# Editing a nanobody against 4-carboxymuconolactone decarboxylase

The target was 4-carboxymuconolactone decarboxylase from Spirosoma.

Target sequence: MNFFVGESTFDRGMHVRRMVLGDAHVDKANDQINELTADFQQFITHYAWGEIWTRPGLSKPNRSLITLAMLIALNRKTEFQMHVRAALNNGVSAAEIKEVIMQSALYCGLPAANEAFHLASEIVNQQP

Starting nanobody, numbered sequentially along the chain: EVQLVESGGGLVQAGGSLRLSCVASGISIKRQWMAWYRQPPGNERDWVATISGGGTDYADSVKGRFTVSRDNAKNTLYLQMNSLEPEDTATYYCWDDRHQIWGQGTLVTVSS

Predicted complex (target, then binder):
Amino acid sequence: MNFFVGESTFDRGMHVRRMVLGDAHVDKANDQINELTADFQQFITHYAWGEIWTRPGLSKPNRSLITLAMLIALNRKTEFQMHVRAALNNGVSAAEIKEVIMQSALYCGLPAANEAFHLASEIVNQQP
Amino acid sequence: EVQLVESGGGLVQAGGSLRLSCVASGISIKRQWMAWYRQPPGNERDWVATISGGGTDYADSVKGRFTVSRDNAKNTLYLQMNSLEPEDTATYYCWDDRHQIWGQGTLVTVSS
């Protein structure tokens, strides 16, 4: 449903980013911002988290599942692990993550899916 | 069958406190994106607070006064409302993002 209540798109984006990725992750990322990266980080928070992740037409768990599939296809290992963690924060189950990776074997290939299982296992096995 | 059932609403004097409950059945609320909304009489439904596995967030009008939390063992979402004002009068609704469902609502009336 609509998340916006009198805040800028950037402020809304930072709220969603923290809720999806966790405060510790966002704090670390913000500490690493420098002159070279600052405008891009503002753009990410505004558009990715403030505009896209706030849209009502798809639930947060489903947005996470779609994101995982795309990151497998693009071979984005670090972002994939970050989004496995984010998916769990959004209430996605390990079983659902398994199914995304299984589906990805058909369209991304077995080596990509095998690596995705290894990367996801590192995050899922850290769960209490 | 997936259901959200709110309770705990009622009449309270300004400055008072009230705790709303939202009991979920047919789903687990653990780490799910869930939210409280409210609809003042004659107005649109406004966002109040959100909780996820990553934390909580609040509308500016309720920050510092309201706290959202959940009890996974009871599968229940809470809204603790302190320092209530007449402007907080509304029907309060629980929302589950995963299943895109609302509860039936519970009425909170804050008198002067």

Every structure and outcome here was computed, and none was confirmed by experiment.

## 1. I51R+T56Q+D57Y

We begin in CDR2 with I51R+T56Q+D57Y, whose predicted effect was negative. R51 and Q56 found no lasting contacts. Y57 gave up the aspartate's hydrogen bond to target H15 and bonded to target M19 and N89 instead. The pose shifted, and binder Q32 lost its hold on target G91. No single edit could be blamed, and the starting design remained our baseline.

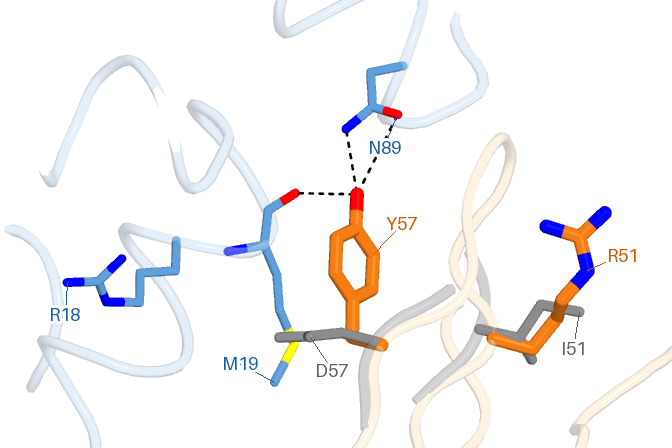
D57Y and I51R near target R18, M19 and N89, with the old binder laid onto the new pose (old side chains gray, new ones orange, target residues blue). In every panel, a dashed line is a polar contact in that particular model; the text goes by what most predictions agree on, which may be fewer bonds.

## 2. S52F

S52F was expected to reduce affinity. The serine had hydrogen-bonded to the backbone of target M19, whereas phenylalanine could only rest against that residue. Binder R31 and Q32 also lost contacts with target G91. Perhaps this spot suited a compact polar group better than a ring.

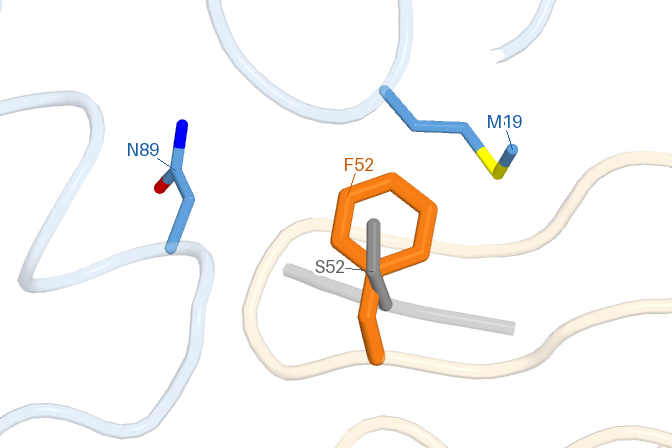
S52F beside target M19 and N89.

## 3. R31K

In CDR1, R31K left predicted binding about the same. This position hydrogen-bonded to target G91 backbone to backbone, which lysine did just as arginine had. The baseline stood.

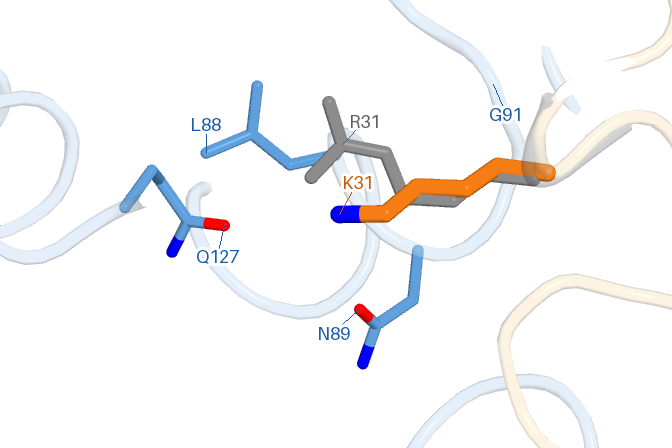
R31K with target L88, N89, G91 and Q127.

## 4. G53N

The CDR2 mutant G53N was predicted to bind more tightly. Asparagine kept glycine's main-chain hydrogen bond to target N89, settled against that residue and added a bond to the backbone of target L88. Next door, binder S52 switched its bond from target M19 to N89. The short amide's new contacts probably outweighed small losses elsewhere, and this became the baseline.

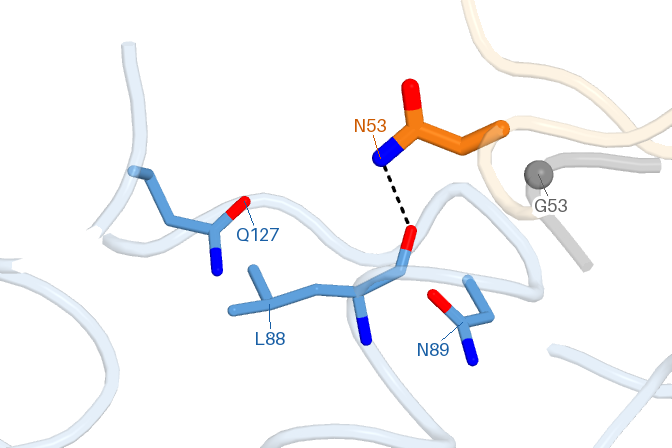
G53N with target L88, N89 and Q127.

## 5. Q100R

For Q100R, in CDR3, the predicted effect was neutral. Glutamine had only grazed the target loop from P56 to S59. Arginine bonded to the backbone of P56 and G57 and lay against S59, while binder S52 lost its bond to target N89. The added contacts brought no net gain, so Q100 stayed.

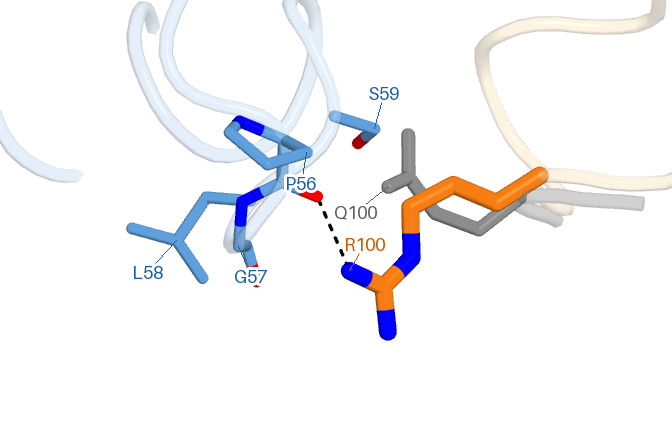
Q100R along target P56, G57, L58 and S59.

## 6. I51W

I51W was predicted to diminish binding sharply. Isoleucine had merely brushed target M19, and tryptophan made no stable contact, so direct contacts explained little. Binder Q32 and S52 lost their bonds to target G91 and N89, suggesting that the bulky ring disturbed the surrounding loops.

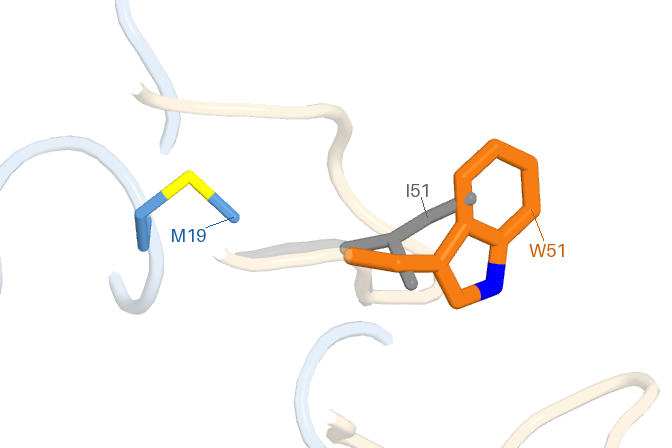
I51W near target M19.

## 7. S52G

S52G was expected to hurt binding. Removing the side chain removed the hydrogen bond to the backbone of target N89 and left only a faint touch on target M19. That bond had also vanished in Q100R without a net penalty, so glycine's flexibility may have contributed.

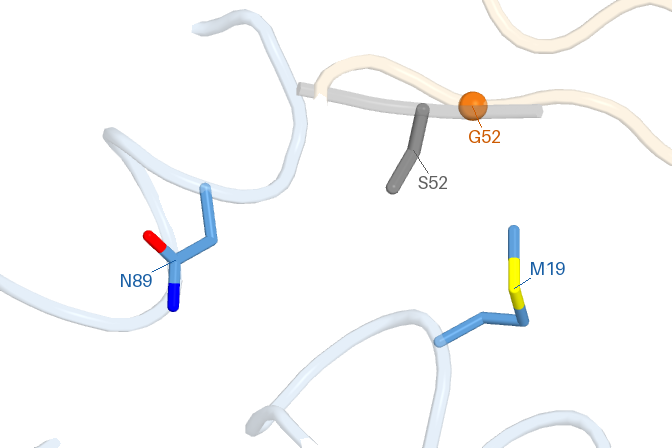
S52G with target M19 and N89.

## 8. I51V

With I51V, predicted affinity was essentially unchanged. Valine skimmed target M19 as isoleucine had, although binder S52 again lost its bond to target N89. A modest branched hydrophobe seemed sufficient here, and the baseline kept I51.

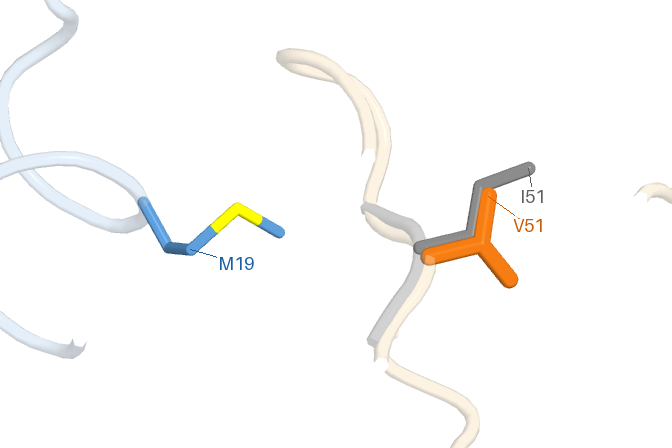
I51V near target M19.

## 9. D57T

The D57T mutant was predicted to bind more weakly. Yet threonine, like aspartate, hydrogen-bonded to target H15 and sat against H15 and M19, and binder W33 and W47 even gained contacts. The contacts did not explain this result, though a carboxylate may be the better partner for that histidine.

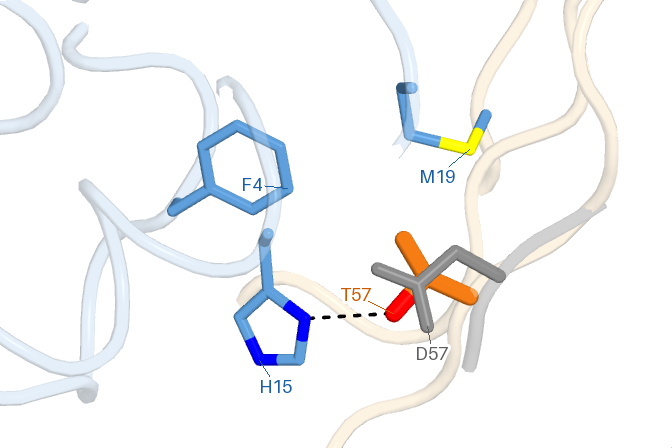
D57T with target F4, H15 and M19.

## 10. Q32M+S52Y+R98Y

Q32M+S52Y+R98Y had a negative predicted effect. M32 lost glutamine's hydrogen bond to the backbone of target G91. In CDR3, Y98 lost arginine's bond to that same residue, its contact with target P61 and its salt bridge to target E96. Y52 bonded to target M19 in place of N89, and neighboring binder N53 loosened its hold on N89. Any of these could have contributed.

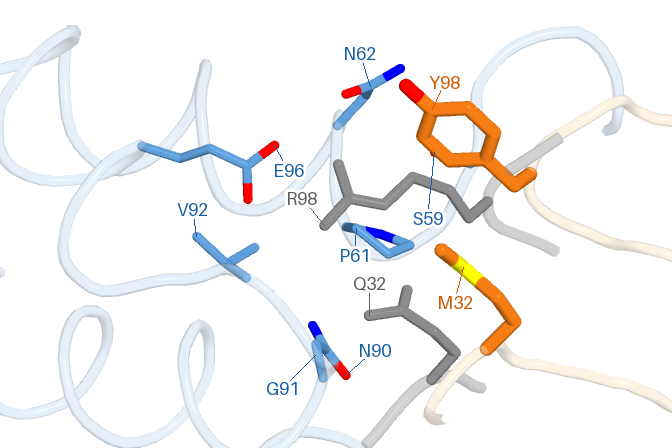
R98Y and Q32M with target S59, P61, N62, N90, G91, V92 and E96.

## 11. S52N

S52N was expected to enhance affinity. Serine had bonded to the backbone of either target M19 or target N89, depending on the design. Asparagine reached both and nestled against them. Its amide apparently bridged a gap that the shorter hydroxyl could not, and N52 joined N53 in the baseline.

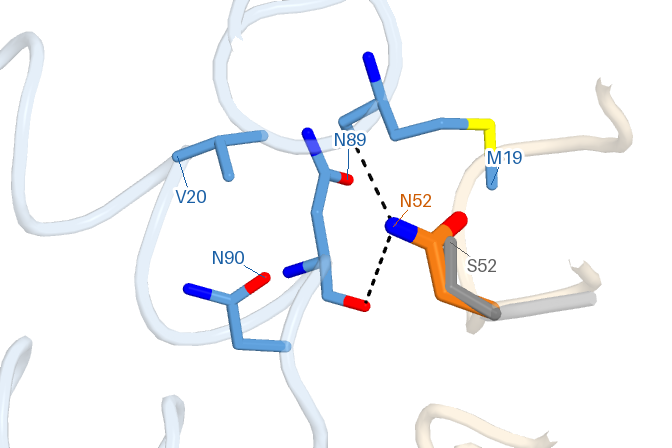
S52N among target M19, V20, N89 and N90.

## 12. Q32T+N53K+D97A

For Q32T+N53K+D97A, the predicted effect was strongly negative. The complex could not be modelled reliably, so we can speak only of the old contacts. In the baseline, Q32 bonded to target G91, N53 to target L88 and N89, and D97 formed a salt bridge with target K60. Replacing these polar anchors together may have been too much.

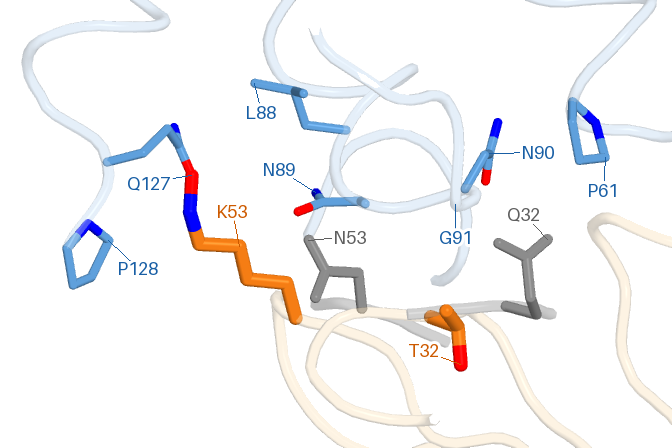
N53K and Q32T with target P61, L88, N89, N90, G91, Q127 and P128.

## 13. D97Y

D97Y alone was expected to reduce affinity greatly. The CDR3 aspartate had held target K60 through a salt bridge, a backbone hydrogen bond and close packing, while tyrosine hardly reached it. Binder Q32 and R98 also lost contacts with target G91 and P61. A small acid facing that lysine looked important, although the ring's bulk may have added to the cost.

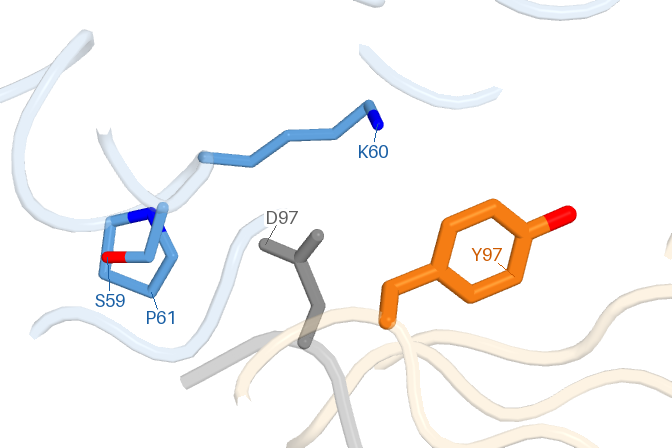
D97Y with target S59, K60 and P61.

## 14. T50K+G54Y+Y58K

T50K+G54Y+Y58K, all in CDR2, was predicted to boost binding. Where glycine had just skirted target N89, Y54 spread across target M19, G22, D23 and N89 and hydrogen-bonded to D23. K50 leaned on target M19 as threonine had, and position 58 stayed marginal to target H15. In the framework, binder D46 gained a salt bridge to target R12, and W47 a hydrogen bond to target E7.

The tyrosine made the most visible difference, but no mutant isolated it. All three edits entered the baseline.

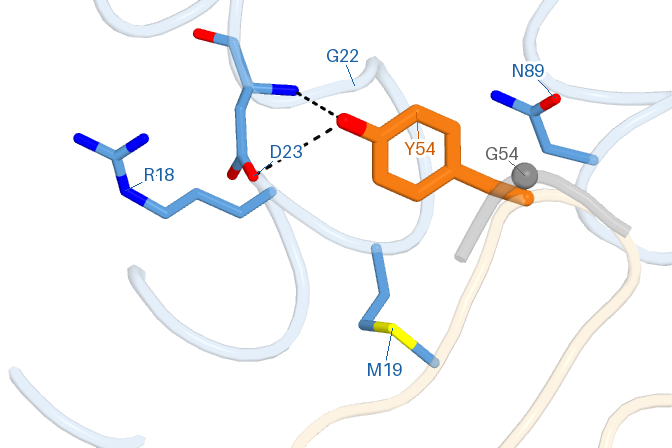
G54Y with target R18, M19, G22, D23 and N89.

## 15. N53Q

Lengthening the amide with N53Q was expected to hurt affinity. Glutamine kept the main-chain bond to target N89 and lay against L88 and N89, but the hydrogen bond to the L88 backbone disappeared. The extra methylene probably put the amide out of register. Binder D46 also came close to the similarly charged target E7.

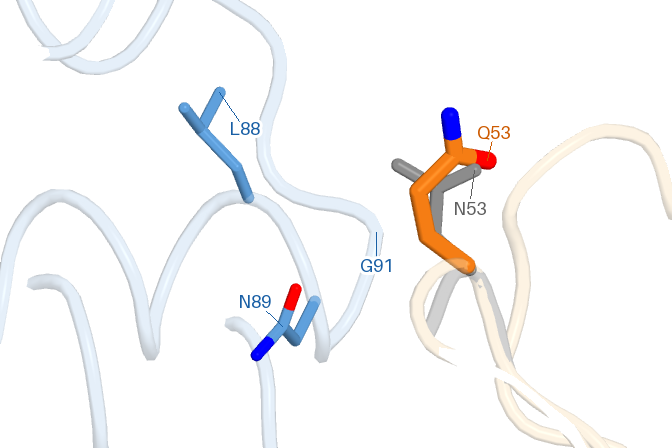
N53Q with target L88, N89 and G91.

## 16. Y54F+G55L+R98L

Y54F+G55L+R98L was predicted to bind far more weakly, and it gave no trustworthy pose. Chemically, F54 lacked the hydroxyl available for bonding to target D23, and L98 could not form a salt bridge with target E96. L55 added bulk where glycine had scarcely met target M19. Their separate costs remained unknown.

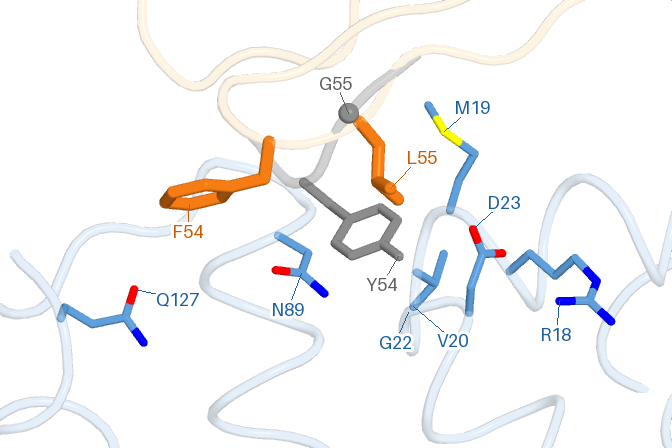
Y54F and G55L, laid onto the earlier design's pose, with target R18, M19, V20, G22, D23, N89 and Q127.

## 17. N52S+N53A+Y54R

N52S+N53A+Y54R was predicted to diminish binding severely. S52 no longer bonded to target M19 or N89, and A53 held on to N89 but lost the bond to target L88. R54 still covered target M19, G22 and N89, yet missed D23 despite its opposite charge. The loop had shed much of its hydrogen bonding, a plausible cause, and the baseline stood.

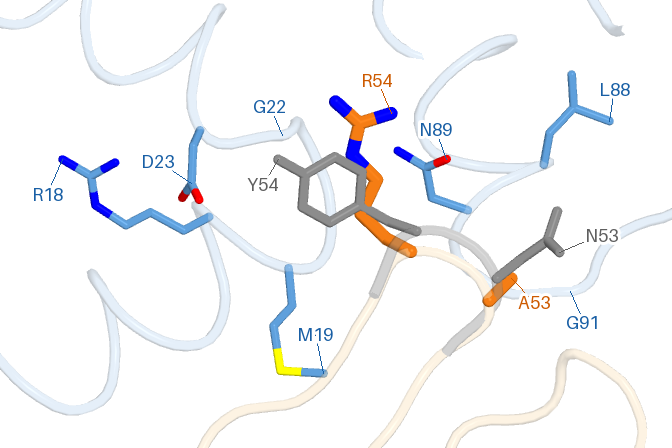
Y54R and N53A with target R18, M19, G22, D23, L88, N89 and G91.

## What this target wants

The best design came from mutant 14 and carried T50K+S52N+G53N+G54Y+Y58K. It was predicted to bind far more tightly than the start, with a confidently modelled interface.

Final sequence: EVQLVESGGGLVQAGGSLRLSCVASGISIKRQWMAWYRQPPGNERDWVAKINNYGTDKADSVKGRFTVSRDNAKNTLYLQMNSLEPEDTATYYCWDDRHQIWGQGTLVTVSS

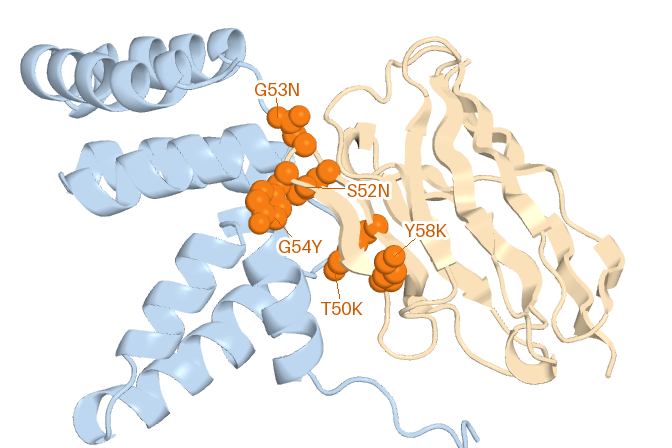
The final complex, with the target pale blue, the binder pale orange and side chains that differ from the start as orange spheres.

The predictions favored a CDR2 that hydrogen-bonded to the target's backbone. Asparagine at binder position 52 bridged target M19 and N89, and asparagine at 53 reached target L88. Tyrosine at 54 covered the patch around target D23, though its benefit was seen only together with K50 and K58. At 57, aspartate was preferred to threonine against target H15.

In CDR3, the predictions favored complementary charges, most clearly binder D97 against target K60. Binder R98 paired with target E96 and Q32 bonded to target G91, but these were changed only alongside other edits. Binder W33, never edited, supplied an aromatic surface against target M19, V20, K60 and N90.

The predictions argued against bulk at binder position 51, a ring or glycine at 52, a longer amide at 53, and trading the acid at 97 for a ring. Above all, they favored polar side chains of just the right length to reach their partners.